# Nanobody mutations against an acyl carrier protein

The target is an acyl carrier protein from Bacteroidota.

Target sequence: MNNSEKLLNVFSNALGIRKDKVNDQLAYQTFPQWDSISHMVLITELEDAFEIQLNDKDVLQMDTYSNVKSQLQKYNISFD

Starting nanobody binder, numbered sequentially along the chain: EVQLVESGGGLVQPGGSLRLSCAASGFSISDVNRIGWVRRAPGKGEELVAYIRIPGTRTDYADSVKGRFTISADISKNTAYLQMNSLRVEDTAVYYCAKLVKEGGSIGIHWGQGTLVTVSS

Predicted structure:
């Protein structure tokens, strides 16, 4: 499973939405299914799926689907 | 069987303190990624109050409780705690202990039964 598919799975599972609803329009606390609780699940699923530990500074920047991808690149995770 | 049992709720005056406990059984709290506290006030949605990432001591808090609440864990007692100081009327809610657990390749949430905290003069 490539990193892009893995990320789609993480968002789908954490937010409880279909993969085809995961896109650059998703924003924390603007999109109803992305609230503080699902955010905690999302961060945990990211760390589990990519085998990393995210620092607090980077998590603060993870407020959109695009920004999640940008922050993960700091951890040597590329999305081709 | 995984169980989380909350205790320590009750009636307290503004400015008072309570300590909530979350006793875990069927798993070791040292084996989970996060364990934390969520509250639900009457007529409001759920709010993540605090969590602790294990292993380690990394904690996070809702802005509304920073400086007043402290989450901790005692691995030897398999118990997580929420120390609530300087309580306010708006802290009135049912408080749930929650742990994140991997289920079939994804992370799910296991909840306790909840404990009621009422802050009233």
């Amino acid at each position: 499973m490539n990193n892009s598919e893995k990320l789609l799975n993480v968002f789908s599972n954490a937010l409880g939405i279909r993969k085809d609803k995961v896109n650059d329009q998703l924003a924390y606390q603007t999109f109803p299914q992305w609230d503080s609780i699902s955010h905690m699940v999302l961060i945990t699923e990211l760390e589990d799926a990519f085998e990393i530990q995210l620092n607090d500074k980077d998590v603060l920047q993870m407020d959109t689907y695009s920004n999640v991808k940008s922050q993960l690149q700091k951890y040597n995770i590329s999305f081709d | 069987e995984v169980q989380l049992v909350e205790s320590g709720g009750g009636l307290v005056q503004p400015g008072g303190s309570l300590r909530l406990s979350c006793a875990a059984s069927g798993f070791s709290i040292s084996d989970v990624n996060r364990i934390g506290w969520v509250r639900r006030a009457p007529g409001k949605g759920e709010e993540l109050v605090a969590y602790i990432r294990i292993p380690g001591t990394r904690t996070d808090y809702a802005d509304s409780v920073k400086g007043r609440f402290t989450i901790s864990a005692d691995i030897s007692k398999n118990t997580a705690y929420l120390q609530m100081n300087s309580l306010r009327v708006e802290d009135t809610a049912v408080y749930y202990c929650a742990k994140l657990v991997k289920e079939g390749g994804s992370i799910g949430i296991h909840w306790g039964q909840g404990t009621l905290v009422t802050v009233s003069s």

Every structure and binding outcome described here comes from computational prediction rather than measurement.

## The binder's CDR2 and CDR3 loops

Q: Is Arg53Tyr+Lys102Arg predicted to make the binder stick better to the target?

A: No, predicted binding is worse. In the starting baseline, binder Arg53 forms a salt bridge with target Glu47, and binder Lys102 with target Asp48. The mutant cannot be placed reliably, and this pair alone cannot show which mutation is responsible.

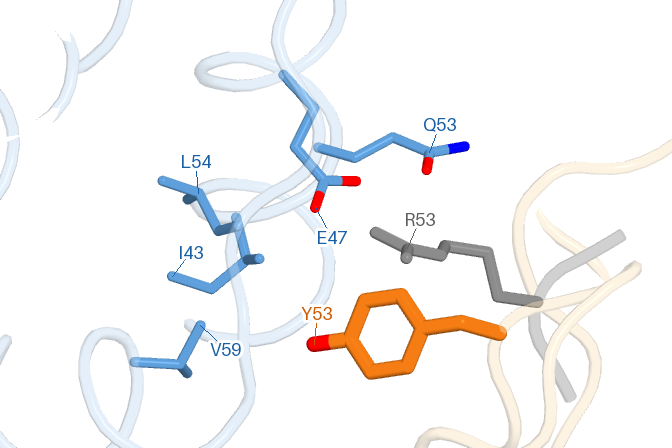
Arg53Tyr, with the old side chain gray, the new one orange, and target Ile43, Glu47, Gln53, Leu54 and Val59 blue. Only one of the repeated predictions is pictured each time, with dashes for its possible hydrogen bonds; only those that persist from model to model count as bonds in the text.

Q: Does Arg53Tyr alone render the binder less effective?

A: Yes, it is predicted to bind less well. Binder Arg53 pairs with target Glu47 and hydrogen-bonds to target Gln53. Tyrosine leaves the pose uncertain, plausibly because it lacks the positive charge.

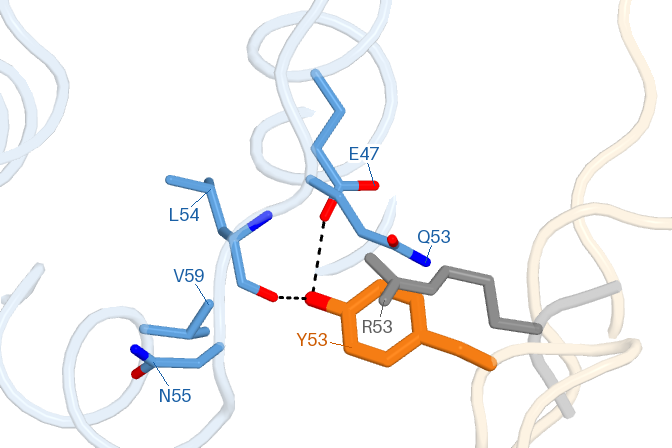
Arg53Tyr beside target Glu47, Gln53, Leu54, Asn55 and Val59.

Q: Does Arg53Leu make this a weaker binder?

A: Yes, weaker in the prediction. No dependable pose emerges. Leucine's nonpolar side chain can reproduce neither the salt bridge to target Glu47 nor the hydrogen bond to target Gln53, which probably explains the loss.

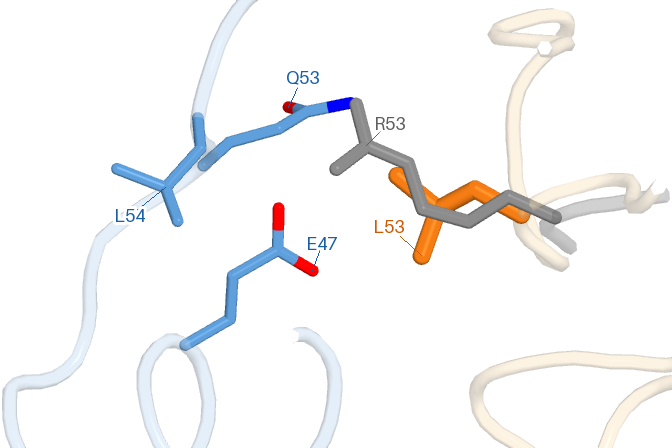
Arg53Leu beside target Glu47, Gln53 and Leu54.

Q: Is Ile107Asn a gain-of-affinity mutation?

A: No, it reduces predicted affinity. Binder Ile107, in CDR3, rests against the target's helical Val41, Thr44 and Glu45. The mutant's placement is uncertain, but polar asparagine likely suits this packing role poorly.

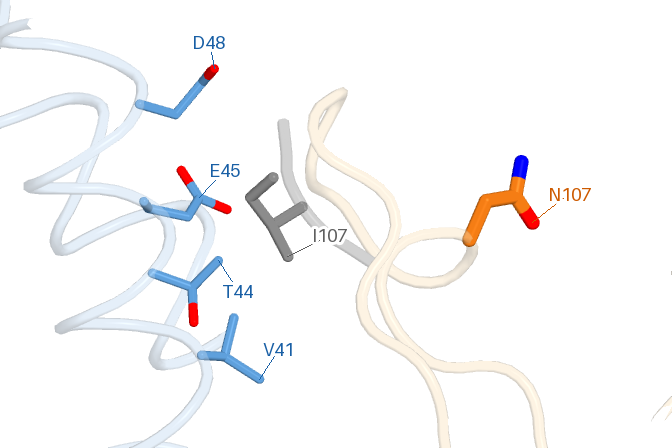
Ile107Asn laid onto the baseline pose, with target Val41, Thr44, Glu45 and Asp48.

Q: Does Thr57Gly+Ser106Arg impair binding?

A: No, it greatly improves predicted binding and becomes the baseline. Binder Ser106 lies against target Asn13; the longer arginine keeps that contact and hydrogen-bonds to its backbone. Binder Arg58 also gains a salt bridge with target Glu47. Binder position 57 makes no lasting contact either way, but glycine may let CDR2 adjust, so neither mutation earns sole credit.

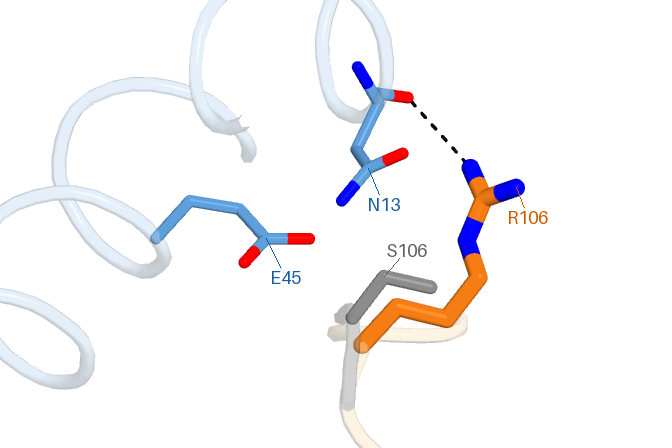
Ser106Arg beside target Asn13 and Glu45.

## Around the target's Met40, Thr44 and Glu47

Q: Does Arg34Phe+Thr59Leu help the binder stick to the target?

A: No, predicted binding is far worse. Binder Arg34, in CDR1, hydrogen-bonds to target Thr44 and pairs with Glu47, whereas binder Thr59, in CDR2, only grazes target Asp56. The mutant has no reliable pose. Losing arginine seems the likelier cause, though the pair does not isolate it.

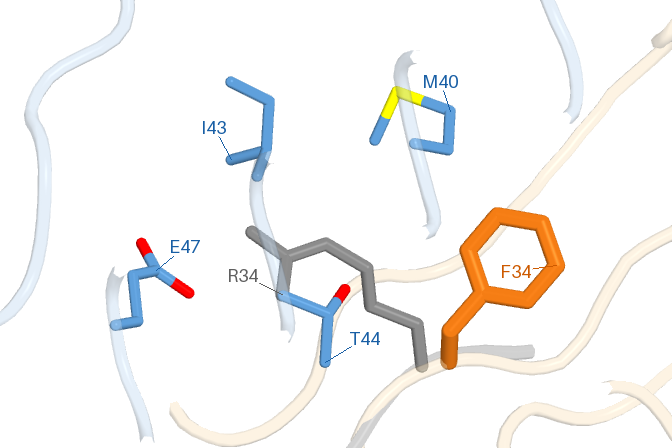
Arg34Phe beside target Met40, Ile43, Thr44 and Glu47.

Q: Does Tyr51Arg render the binder less effective?

A: Yes, it is expected to bind far less well. Binder Tyr51, in CDR2, leans on target Met40. With arginine the pose becomes uncertain; a long, positive side chain may fit badly between that methionine and the binder's other arginines.

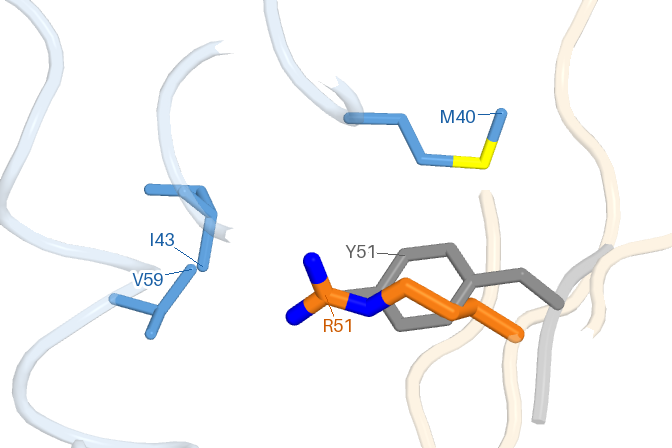
Tyr51Arg beside target Met40, Ile43 and Val59.

Q: Does Arg34Glu make this a weaker binder?

A: Yes, much weaker by prediction. No convincing complex emerges. Glutamate puts a negative charge where arginine pairs with target Glu47, probably turning attraction into repulsion.

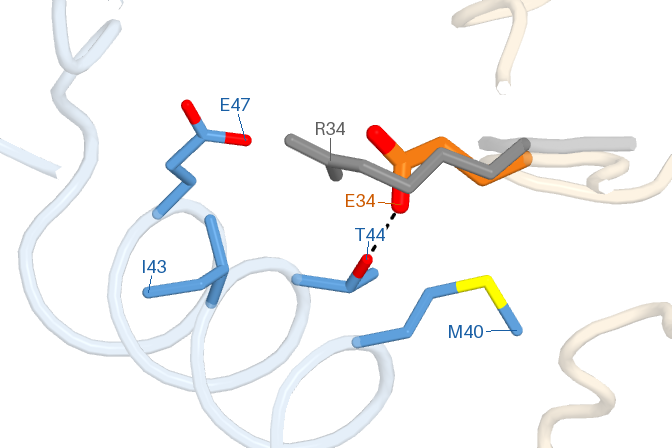
Arg34Glu beside target Met40, Ile43, Thr44 and Glu47.

Q: Is Asn33Lys a gain-of-affinity mutation?

A: Yes, predicted affinity improves, and this mutant becomes the baseline. The CDR1 lysine keeps asparagine's contact with target Thr44 and adds a salt bridge to target Asp48, the likely source of the gain. Among other shifts, binder Arg53 gains a hydrogen bond to target Leu54's backbone, while binder Arg58 loses its bridge to Glu47.

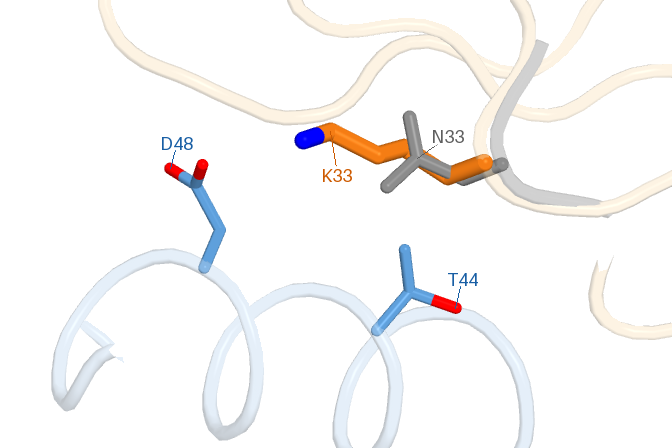
Asn33Lys beside target Thr44 and Asp48.

Q: Does Arg34Lys+Thr59His impair binding?

A: Yes, computed binding is impaired. Binder Lys34 touches target Met40 and still hydrogen-bonds to Thr44, but loses the Glu47 salt bridge. Binder His59 loses threonine's faint contact with target Asp56. Arginine's reach may matter as well as its charge, although either mutation could contribute.

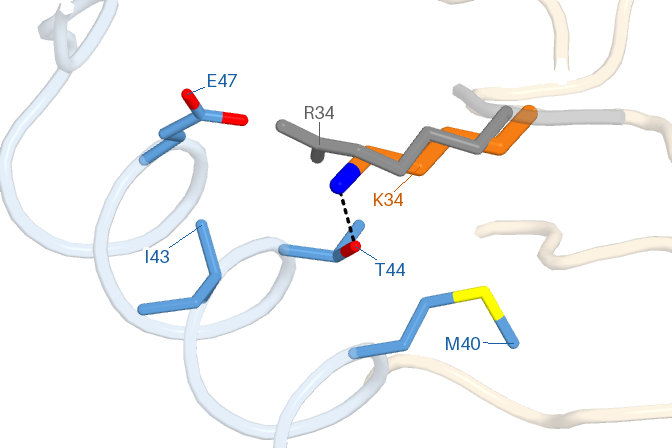
Arg34Lys beside target Met40, Ile43, Thr44 and Glu47.

Q: Does Arg34Asn make the binder stick better?

A: No, modelled binding is worse. Asparagine retains the hydrogen bond to target Thr44 but cannot form the salt bridge to Glu47. Binder Arg53 and Arg58 gain bridges to target Asp56 and Glu47, respectively, apparently without making up the loss.

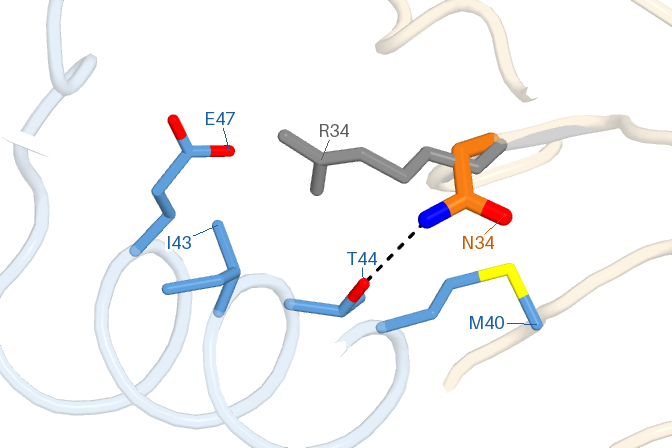
Arg34Asn beside target Met40, Ile43, Thr44 and Glu47.

Q: Does Tyr51Glu render the binder less effective?

A: No, it is predicted to bind better and becomes the baseline. Glutamate lies against target Met40 as tyrosine does, and binder Arg58 gains contact with target Asp56. These contacts do not clearly explain the improvement. A negative charge might help position the binder's nearby arginines, which would also fit the Tyr51Arg result.

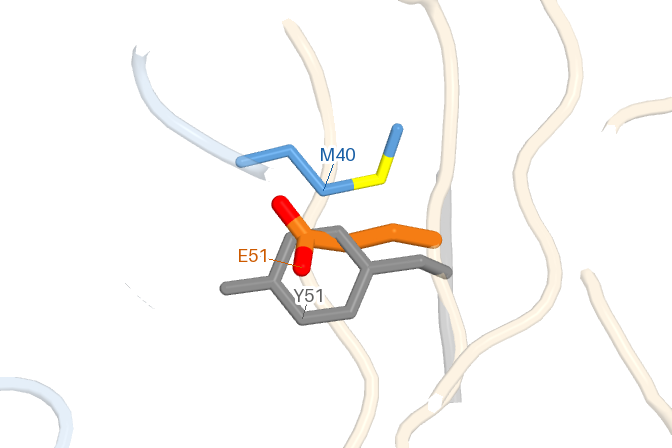
Tyr51Glu beside target Met40.

## Across the binder's three loops

Q: Does Arg34His+Ile109Trp make this a weaker binder?

A: Yes, predicted binding is far weaker. In the baseline, binder Arg34 holds target Thr44 and Glu47, while binder Ile109, in CDR3, brushes target Ile37, Met40 and Val41. The mutant's pose is unresolved. Short, mostly neutral histidine may forfeit the salt bridge, and bulky tryptophan may crowd the interface.

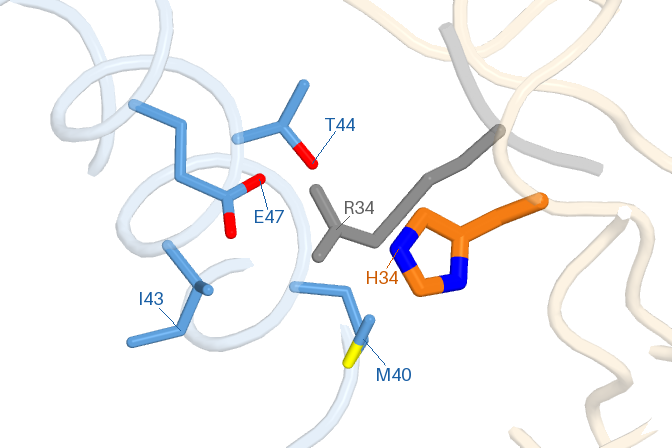
Arg34His beside target Met40, Ile43, Thr44 and Glu47.

Q: Is Ile107Val a gain-of-affinity mutation?

A: No, it lowers computed affinity. Valine preserves packing against target Thr44 and Glu45 and the backbone hydrogen bond to Glu45, but no longer reaches Asp48. Isoleucine's extra carbon appears to matter.

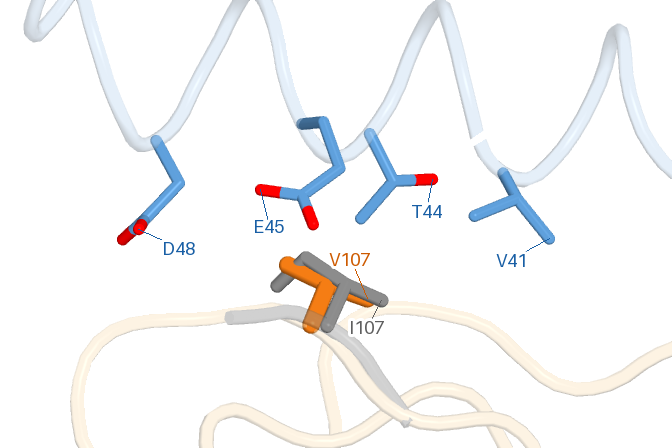
Ile107Val beside target Val41, Thr44, Glu45 and Asp48.

Q: Does Arg34Tyr impair binding?

A: Yes, predicted binding is severely impaired. Tyrosine settles against target Met40, giving up arginine's bonds to Thr44 and Glu47. Binder Lys33 also loses contact with target Thr44, and binder Ile107 with target Asp48, suggesting that the ring disturbs neighbouring packing.

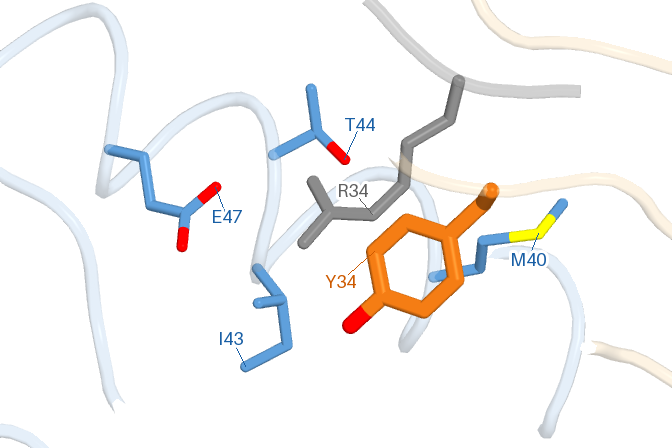
Arg34Tyr beside target Met40, Ile43, Thr44 and Glu47.

Q: Does Arg53Lys+Lys102Leu help the binder stick to the target?

A: No, predicted binding worsens. Binder Lys53 keeps the salt bridge to target Glu47 and hydrogen-bonds to target Gln53. Binder Leu102 still touches target Asp48 but cannot pair with its charge, and binder Arg58 loses its packing against target Asp56. The missing Asp48 bridge is a plausible cause, though neither mutation is tested alone.

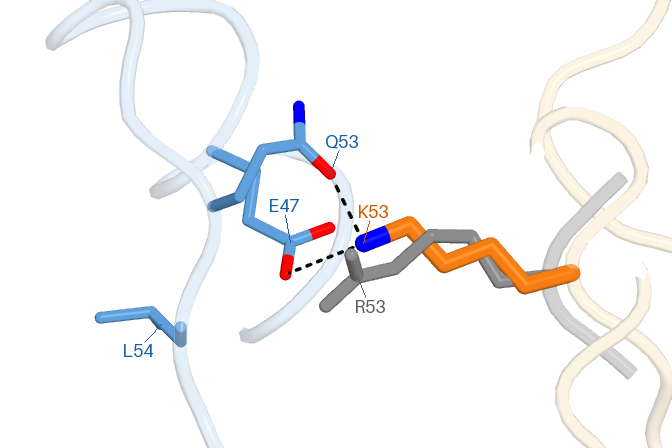
Arg53Lys beside target Glu47, Gln53 and Leu54.

## The whole interface

The best design carries Asn33Lys+Tyr51Glu+Thr57Gly+Ser106Arg. Its interface is modelled with confidence, and it is predicted to bind far better than the start.

Its sequence: EVQLVESGGGLVQPGGSLRLSCAASGFSISDVKRIGWVRRAPGKGEELVAEIRIPGGRTDYADSVKGRFTISADISKNTAYLQMNSLRVEDTAVYYCAKLVKEGGRIGIHWGQGTLVTVSS

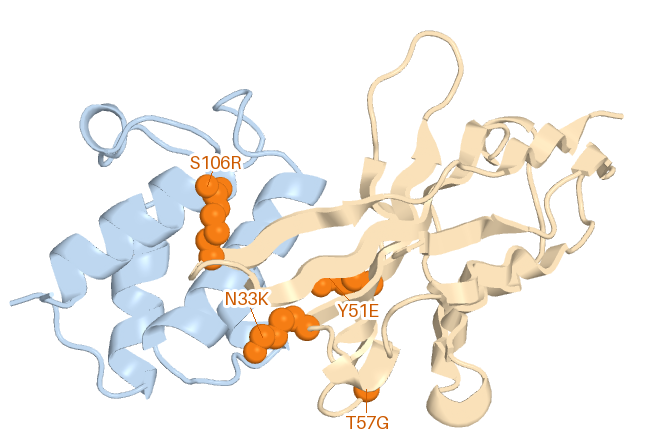
The final complex, with the target pale blue, the binder pale orange and side chains that differ from the start as orange spheres.

The predictions favor positive binder side chains facing the target's acidic residues: Arg34 and Arg53 at Glu47, Arg58 at Glu47 and Asp56, and Lys33 and Lys102 at Asp48. They also favor binder Arg106 against target Asn13, tested only together with binder Gly57, and glutamate over tyrosine at binder position 51.

Hydrophobic packing accompanies these charge pairs. Binder Val38, Leu48, Leu100 and Trp111 cover the target's Ile37, Met40 and Val41 patch, though no mutant tests them. At binder position 107, isoleucine is favored over a smaller or polar side chain.

The predictions argue against replacing binder Arg34, especially with an acidic or aromatic residue, against removing the charge at position 53, and against placing arginine at position 51.